# Paired swaps in a nanobody against a Lacticaseibacillus ABM domain

Target, an ABM domain-containing protein from Lacticaseibacillus: MTNRIQTVFGTQAVLRTLLHNQDQQFLLAPSNHGADYALLDLSGTGKYAMPVSYRPIILTGQVALNEYIHFMHFGLTSDDVAVFEANMAKLIDQRDQYPGVGMMCLMREEGPEVNYMLMTSWLRGSNYFALKTTPAFKPLQAFTNRAASANGYFETGYKVVDPATLN

Starting binder, a 119-residue nanobody: QVQLVESGGGLVQPGGSLRLSCAASGFTVRDNDMYWVRQAPGKGPEWLSHMRRYSGGTKYTDSVKGRFTISRDNAKNTLYLQMNSLKPDDTAVYYCVALLKRPFKRFYWGQGTQVTVSS

A model of the two together, with the target as the first chain:
């Protein structure tokens, strides 16, 4: 079981130089024009000078090349933790019911802030958007409705790049 | 759109000096922690220096302390690394890195500039 997940952001060109383990490193192309590329490292052993690191809480499924990945960032308070984690566990327990699902991973950012990331992967982006309409997602809507606050909620979408298609 | 563009690299003899620049856009350099990182051939990235947001407080890794100086020009939104007493072991690609906290916490890397120290 991976004990640490790491992310690095930047241009495609710079992130390509950091790839050395194709089985556990994923280059993520942003869905929005002008947004940053991401490097996702599931190995727990990446030697990055300046990563953002996460501790996985719940990890199920797998990421594959050419899949859609969605990051949901939640800035919470200590009072939110028990309810938030319980609702996330219920969402993730139903993973096998979600059409097109790959990985679902709830993770806690290392450091003093109460920051979570839910990473999900899907055959297509439309599968992700369907998740948000499910009854299992409804208890989490209060946390996503905090998007207007500076420490609230933000989400980004990506496609996993096939290294064989890089020039 | 966030962008970091490093420049000022090149070929220099041992004992020489270079000044690297990092032009930033899409965020304010003064408002964010800024870093210099290098990656030598066949090695992993190495943290070199940090400038703290607002105060401008600085820190350096031991191998460059006393030889390298991080600075910024807030009017030009630009970070600098003055490198003196260069050694062949300083040969690397040098990256400017920003800690961006909005809309979520991430370290953003520039494209890098090559520094080669050779006779």
């Amino acid at each position: 079981m991976t004990n640490r997940i790491q992310t690095v952001f930047g241009t495609q060109a710079v992130l390509r130089t950091l790839l050395h383990n194709q089985d556990q490193q994923f280059l993520l192309a942003p869905s929005n024009h002008g947004a940053d590329y991401a490097l996702l490292d599931l190995s727990g052993t990446g030697k990055y000078a300046m990563p953002v690191s996460y501790r996985p809480i719940i990890l199920t499924g797998q990421v594959a090349l050419n899949e859609y990945i969605h990051f949901m960032h939640f800035g919470l308070t200590s009072d939110d933790v028990a309810v938030f984690e319980a609702n996330m566990a219920k969402l993730i327990d139903q993973r096998d019911q979600y059409p097109g699902v790959g990985m679902m991973c709830l993770m806690r950012e290392e450091g003093p802030e109460v920051n979570y990331m839910l990473m999900t992967s899907w055959l297509r982006g439309s599968n992700y958007f369907a998740l948000k309409t499910t009854p299992a997602f409804k208890p989490l809507q209060a946390f996503t409705n905090r998007a207007a606050s500076a420490n609230g909620y933000f989400e980004t979408g990506y496609k996993v790049v096939d290294p064989a298609t890089l020039n | 759109q966030v962008q970091l563009v490093e420049s000022g690299g090149g070929l220099v003899q041992p004992g020489g000096s270079l000044r690297l620049s990092c032009a930033a856009s899409g965020f304010t350099v003064r408002d964010n922690d800024m870093y210099w990182v290098r990656q030598a051939p066949g090695k992993g990235p190495e943290w070199l220096s940090h400038m703290r947001r607002y105060s401008g407080g600085t820190k350096y890794t031991d191998s460059v302390k006393g030889r390298f100086t991080i600075s910024r020009d807030n009017a030009k939104n630009t970070l600098y690394l003055q490198m003196n007493s260069l050694k062949p072991d300083d040969t690397a690609v040098y990256y400017c890195v920003a800690l961006l906290k909005r809309p979520f916490k991430r370290f953003y890397w520039g494209q890098g500039t090559q520094v080669t120290v050779s006779s």

The site combined a strand bearing target Phe9 and Gly10, a helix bearing Val14, a loop around Met50, and an aromatic patch including His73 and Phe154. The acidic target residues Asp36 and Glu109 lay alongside. The starting binder approached through CDR3, its third variable loop, supported by Tyr35 in CDR1 and several framework residues. Numbering is sequential along each chain and follows no antibody scheme.

All structures and outcomes reported here were computed, and none was measured. Each variant was compared with the baseline, the best design up to that point.

## 1. Phe104→Tyr and Arg106→Tyr

This variant was predicted to bind the target far worse. In CDR3, Phe104 had rested against target Phe9, His73 and Phe154, while Arg106 had touched Phe9 and formed a salt bridge with Asp36. The variant could not be placed reliably. A hydroxyl added to the aromatic patch or the loss of the charge pair could each have been responsible.

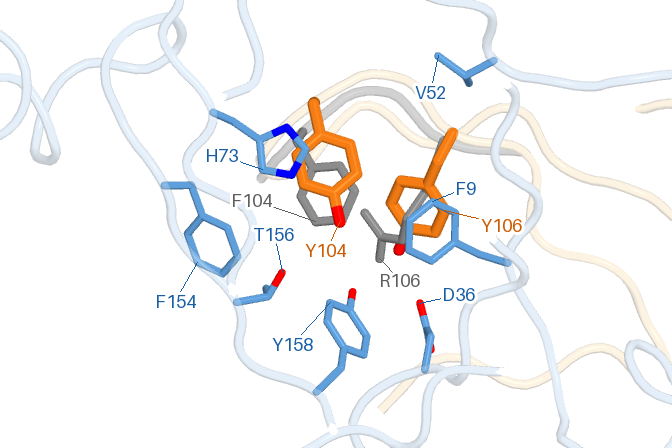
Phe104→Tyr and Arg106→Tyr overlaid on the earlier pose near target Phe9, Asp36, His73 and Phe154, with old side chains gray, new ones orange and target residues blue. Throughout, dashed lines are the polar contacts of just the one model drawn; the text follows the consensus of the predictions, so the two can differ.

## 2. Arg52→Glu and Gly57→Asp

These swaps amounted to a predicted improvement, and the variant became the baseline. Neither CDR2 position touched the target consistently before or after, so contacts did not explain the gain. The loop became more negative, which may have altered its conformation or longer-range electrostatics.

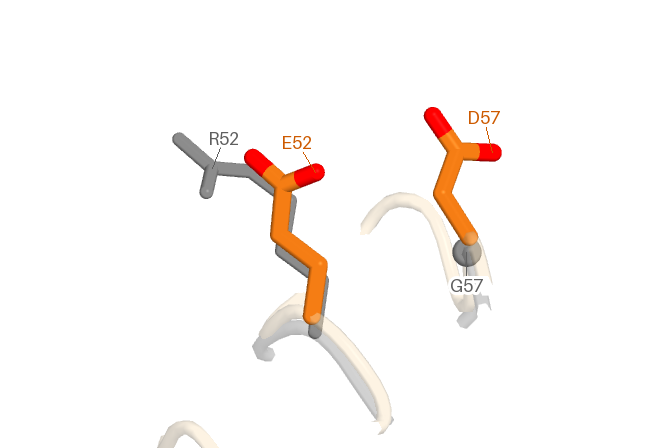
Arg52→Glu and Gly57→Asp, with no target residue near enough to be drawn.

## 3. Phe107→Asp and Tyr108→His

With these swaps installed, the binder was predicted to be far inferior. Phe107 had lain against target Met50, Pro51 and Val52, its backbone hydrogen-bonded to that of Phe9. Tyr108 had covered target Phe9, Gly10 and Asp36. No dependable binding arrangement emerged, plausibly because a carboxylate is costly to bury among nonpolar side chains, although the histidine may also have contributed.

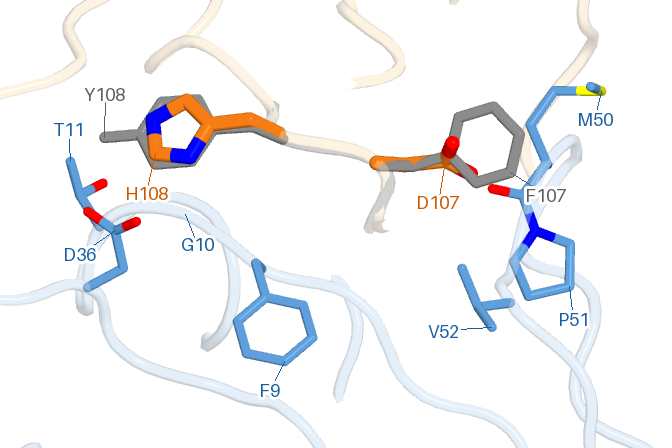
Phe107→Asp and Tyr108→His overlaid on the earlier pose near target Phe9, Gly10, Asp36 and Met50.

## 4. Pro103→Glu and Tyr108→Asp

This variant's predicted engagement with the target faded sharply. Pro103 had touched target Phe154, and the model no longer settled on a clear pose. Replacing proline probably loosened CDR3, while Asp108 would have exchanged an aromatic ring for a negative charge beside target Asp36.

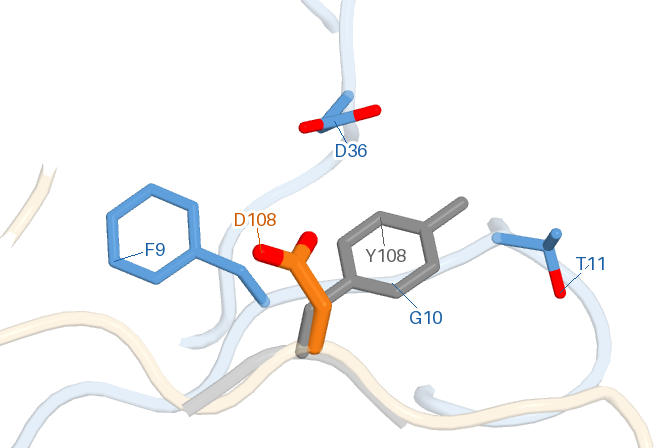
Tyr108→Asp overlaid on the earlier pose near target Phe9, Gly10, Thr11 and Asp36.

## 5. Lys105→Arg and Tyr108→Ser

In the prediction, this variant engaged the target much less strongly than the baseline did. Lys105 had formed a salt bridge with target Glu109, and the new placement was too uncertain to interpret. Arginine preserved the charge, whereas serine removed the ring over target Phe9 and Gly10. That made position 108 the likelier cause, though it was not isolated.

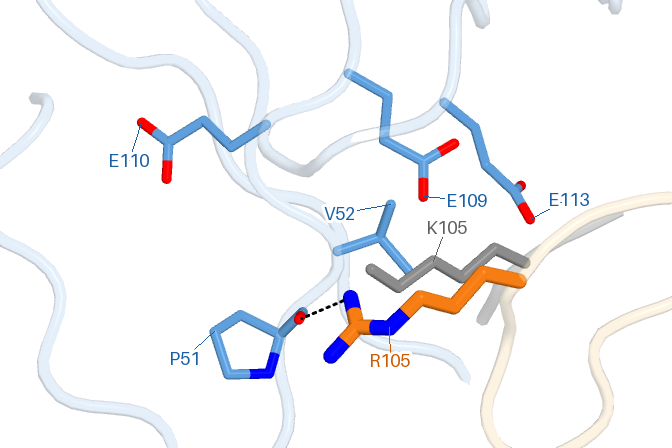
Lys105→Arg near target Pro51, Val52, Glu109 and Glu113.

## 6. Phe104→Ser and Lys105→His

The computed effect was strongly unfavorable for binding, and no reliable pose was found. Serine could not supply the surface that Phe104 had presented to target Phe9, His73 and Phe154. Histidine, shorter than lysine and mostly uncharged at neutral pH, was probably also a poor partner for target Glu109.

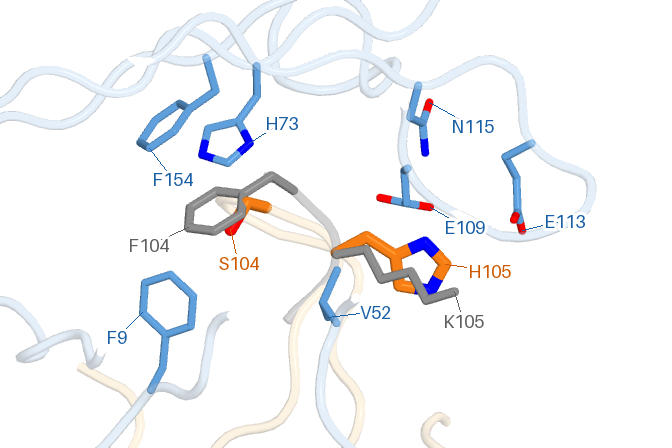
Phe104→Ser and Lys105→His overlaid on the earlier pose near target Phe9, His73, Glu109 and Phe154.

## 7. Lys101→His and Tyr108→Phe

This variant was expected to bind far worse. In CDR3, Lys101 had formed a salt bridge with target Glu113, whereas His101 made no lasting contact. Phe108 still touched target Gly10 and Asp36 but left Phe9, and framework Pro45 lost target Tyr48. The broken charge pair and the reduced packing were both plausible causes.

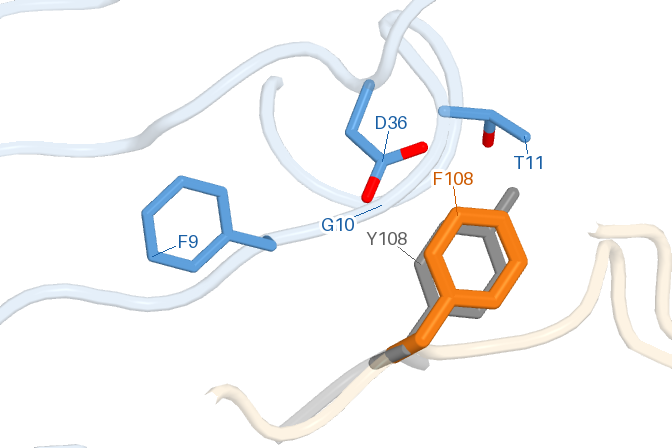
Tyr108→Phe near target Phe9, Gly10, Thr11 and Asp36.

## 8. Tyr35→Val and Phe107→Leu

The pair was a large predicted setback. Tyr35 in CDR1 and Phe107 in CDR3 had both leaned on target Met50, and the variant had no well-defined pose. Shrinking both side chains together may have left the methionine too exposed, since its flexible, nonpolar side chain packs well against aromatic rings.

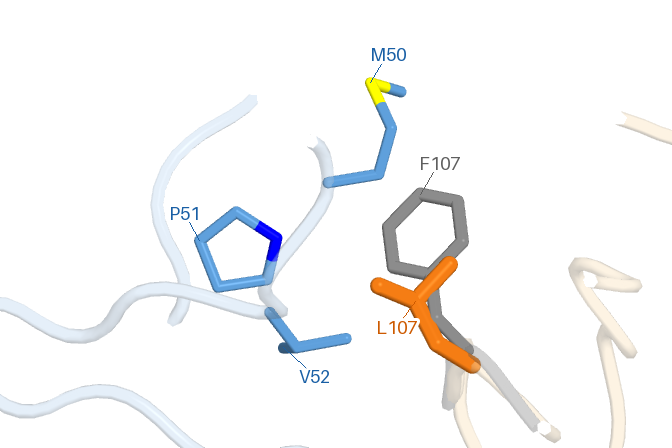
Phe107→Leu overlaid on the earlier pose near target Met50, Pro51 and Val52.

## 9. Lys105→Phe and Phe107→Leu

With these swaps, the model indicated an inferior binder, and the pose was different. Position 105 gave up its salt bridge with target Glu109 and instead met Phe9, Val52, His73 and Phe154, largely the patch Phe104 had occupied. Leu107 retained target Met50, but its backbone bonded to Asp36 instead of Phe9. The added ring may have drawn CDR3 into a less suitable alignment.

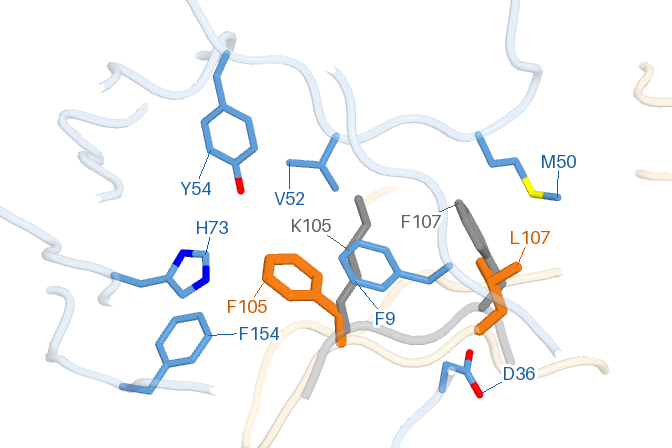
Lys105→Phe and Phe107→Leu, with the old binder overlaid on the new pose, near target Phe9, Asp36, Met50, His73 and Phe154.

## 10. Lys101→Thr and Arg106→Lys

Modelled engagement with the target fell steeply. Lys106 preserved the contact with target Phe9 and the salt bridge to Asp36, but Thr101 lost the bridge to Glu113. The backbone bond between binder Phe107 and target Phe9 also disappeared, and new packing on target Met50 and Thr156 did not compensate. Together with variant 7, this suggested that the charge pair with Glu113 mattered, although neither variant changed Lys101 alone.

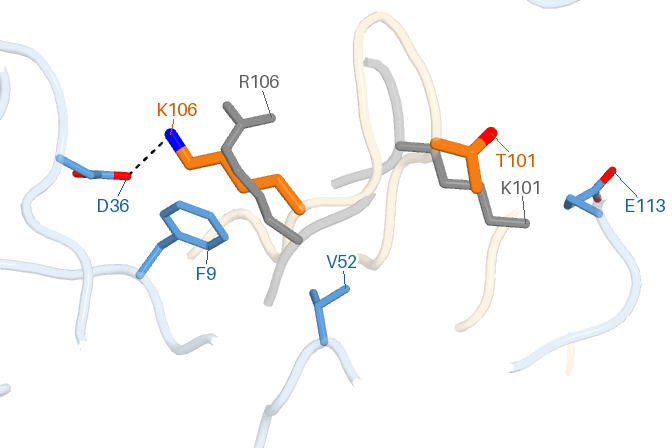
Lys101→Thr and Arg106→Lys near target Phe9, Asp36, Val52 and Glu113.

## 11. Phe104→Leu and Arg106→Lys

This variant was predicted to engage the target far less strongly than the baseline did, and its placement was uncertain. Leucine kept position 104 nonpolar but lacked a flat ring to lay against target His73 and Phe154. Lys106 had now appeared in two unfavorable variants, so it could not be excluded as a cause.

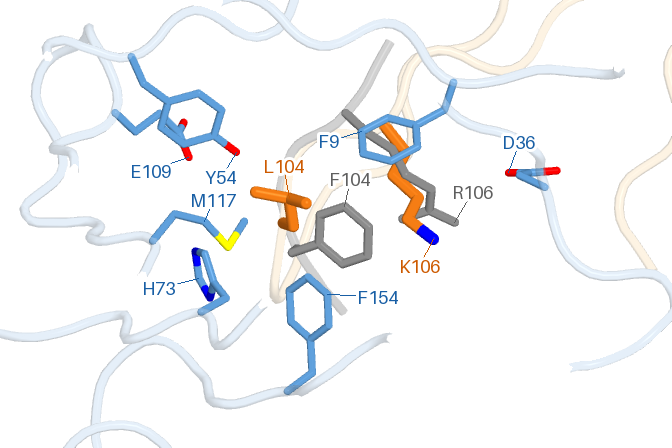
Phe104→Leu and Arg106→Lys near target Phe9, Asp36, His73 and Phe154.

## 12. Pro103→Thr and Lys105→Tyr

The predicted effect on binding was highly unfavorable, with no trustworthy pose. The swaps removed the proline that had touched target Phe154 and the charge that had paired with Glu109. A more flexible loop carrying an extra aromatic ring may have lacked a single preferred fit.

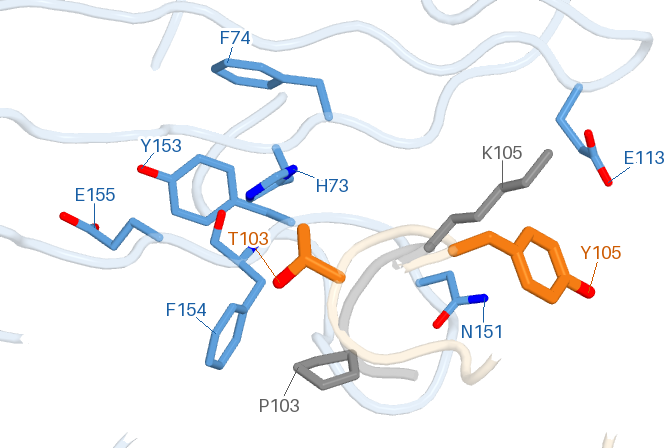
Pro103→Thr and Lys105→Tyr overlaid on the earlier pose near target His73, Glu113, Tyr153 and Phe154.

## 13. Ser55→Gly and Phe107→Leu

This variant was predicted to bind better and became the baseline. Position 55 in CDR2 had no consistent target contact in either form. Leu107 packed against target Phe9 and Met50, giving up Pro51, Val52 and the backbone bond to Phe9.

The pose shifted. Framework Gln39 and Pro45 reached Val14 on the target helix, and Trp47 reached Ala49, while binder Val37, Pro45 and Pro103 left target Ala49, Tyr48 and Phe154, respectively. The smaller leucine may have allowed this reseating. However, it had also appeared in variants 8 and 9, so its value seemed to depend on context, and Gly55 may have contributed.

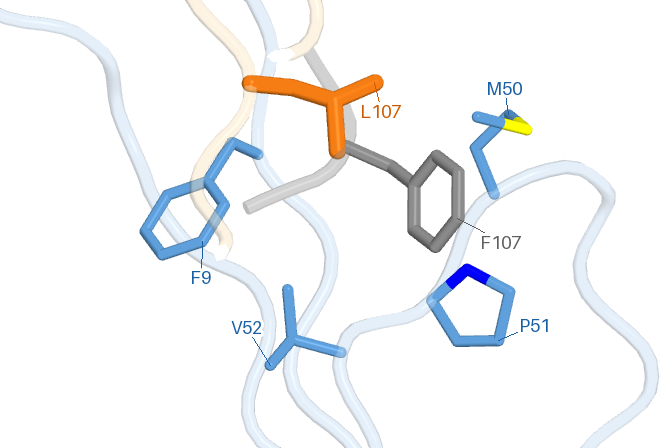
Phe107→Leu near target Phe9, Met50, Pro51 and Val52.

## 14. Leu99→Ile and Phe104→Arg

These CDR3 swaps were a major computed setback. Ile99 touched target Met50 as leucine had. In the new baseline, Phe104 had nestled among target His73, Phe74, Gly75, Asn115, Gly152, Tyr153 and Phe154. Arg104 hydrogen-bonded to His73 and touched Phe9 and Phe154 but left the rest of that pocket.

Binder Pro103 and Arg106 also lost their hydrogen bonds to target Asn115 and Tyr158, and Lys105 left target Val52. The charged side chain probably failed to seat the loop as the ring had.

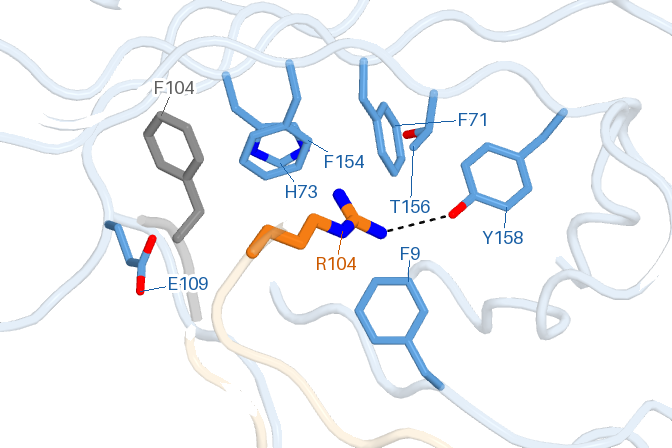
Phe104→Arg near target Phe9, His73, Phe154 and Tyr158.

## 15. Pro103→Leu and Leu107→Arg

With these swaps installed, the binder was predicted to be roughly equivalent, and the baseline stood. Leu103 touched target Phe154 in place of proline's backbone bond to Asn115. Arg107 maintained packing on target Phe9 and Met50, presumably through the nonpolar stem of its side chain. Binder Lys105 gained salt bridges to target Glu109 and Glu113, and Trp109 reached Thr11, which may have offset lost packing on Met50 and Val52.

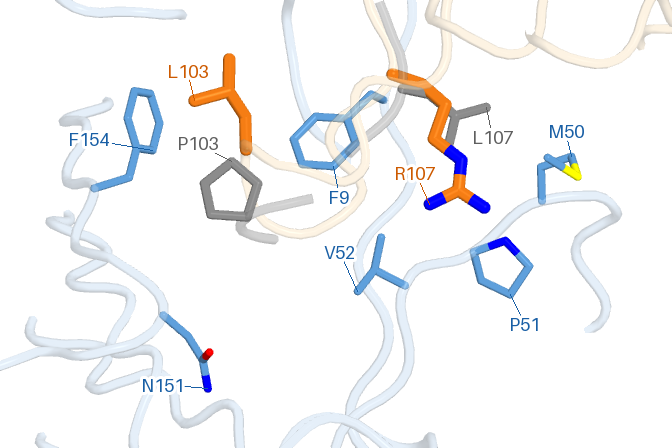
Pro103→Leu and Leu107→Arg near target Phe9, Met50, Val52 and Phe154.

## 16. Tyr35→Asp and Tyr108→Ser

Expected engagement with the target dropped sharply, and the model found no convincing pose. In this baseline Tyr108 only grazed target Asp36 and Phe154, while Tyr35 still lay against Met50. A charge beside the methionine was therefore the more obvious liability, although Tyr108 may also have supported the shape of CDR3.

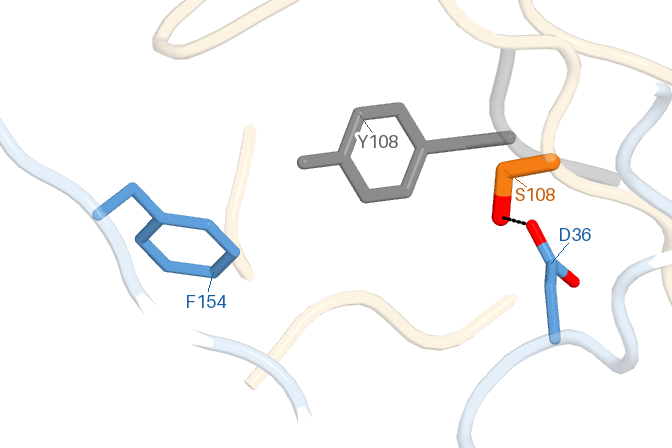
Tyr108→Ser near target Asp36 and Phe154.

## 17. Arg106→His and Leu107→Thr

This variant was modelled to engage the target about as strongly as the baseline did, and it was not carried forward. His106 retained target Phe9 but lost Phe154 and the hydrogen bond to Tyr158. Thr107 touched target Met50, hydrogen-bonded to its backbone and restored the backbone pairing with Phe9.

The pose shifted, with framework Gln39 and Pro45 leaving the target helix while binder Gln1, Val37 and Pro103 gained target Gly34, Ala49 and Phe154, respectively. These changes apparently balanced.

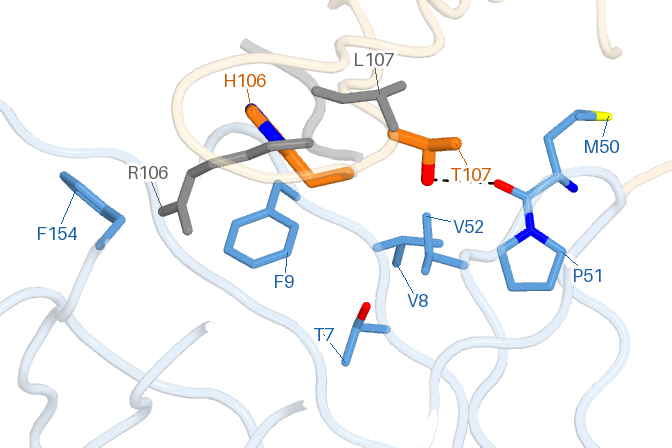
Arg106→His and Leu107→Thr near target Phe9, Met50, Pro51 and Phe154.

## 18. Leu100→Phe and Arg102→Lys

The computed effect was favorable for binding, and the variant became the baseline. Position 100 in CDR3 made no persistent target contact with either side chain, and Lys102 kept the salt bridge that arginine had formed with target Glu113. Contacts thus did not account for the gain, which might have reflected better support within the loop.

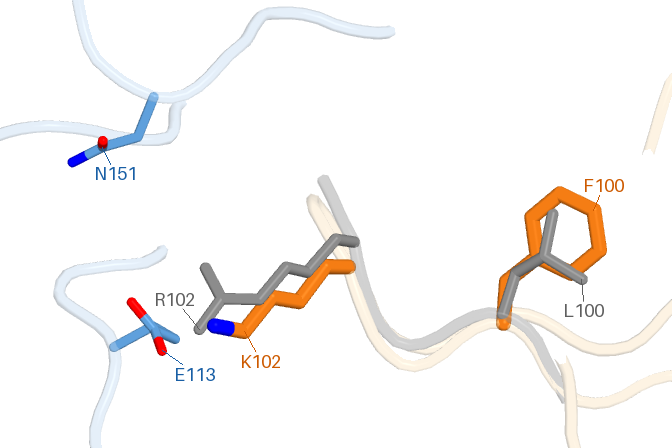
Leu100→Phe and Arg102→Lys near target Glu113 and Asn151.

## Final design

Variant 18 was the best overall, with a confidently modelled interface and far better predicted binding than the starting nanobody. It carried Arg52→Glu, Ser55→Gly, Gly57→Asp, Leu100→Phe, Arg102→Lys and Phe107→Leu.

Final sequence: QVQLVESGGGLVQPGGSLRLSCAASGFTVRDNDMYWVRQAPGKGPEWLSHMERYGGDTKYTDSVKGRFTISRDNAKNTLYLQMNSLKPDDTAVYYCVALFKKPFKRLYWGQGTQVTVSS

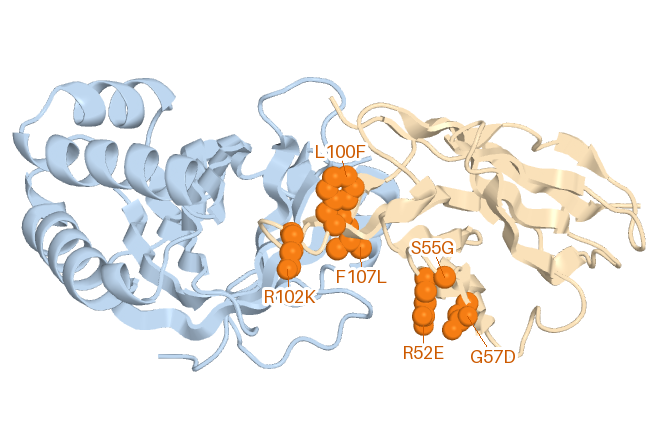
The final complex, with the target pale blue, the binder pale orange and side chains that differ from the start as orange spheres.

## What the predictions favor against this target

The predictions favored a phenylalanine at binder position 104, seated in the target pocket around His73 and Phe154. Around target Met50, they favored the nonpolar surfaces of binder Tyr35, Trp47, Leu99 and Leu107. Position 107 was adaptable, accepting arginine or threonine in otherwise altered loops. The framework also carried the final interface, with Gln39, Pro45 and Tyr95 against the target helix and Trp109 along Phe9 and Gly10.

A basic CDR3 residue facing target Glu113 appeared useful, supplied earlier by Lys101 and finally by Lys102. Binder Lys105 lay by target Val52 and Glu109, and Arg106 packed on Phe9 and Phe154. Every improvement also included a swap without steady target contact, so CDR2 and position 100 may matter indirectly.

The predictions argued against replacing binder Phe104, Tyr35 or Tyr108, removing the charge at 101 or 105, and placing acidic residues beside target Met50 or Asp36. Because all swaps were made in pairs, these preferences remain inferences about individual positions.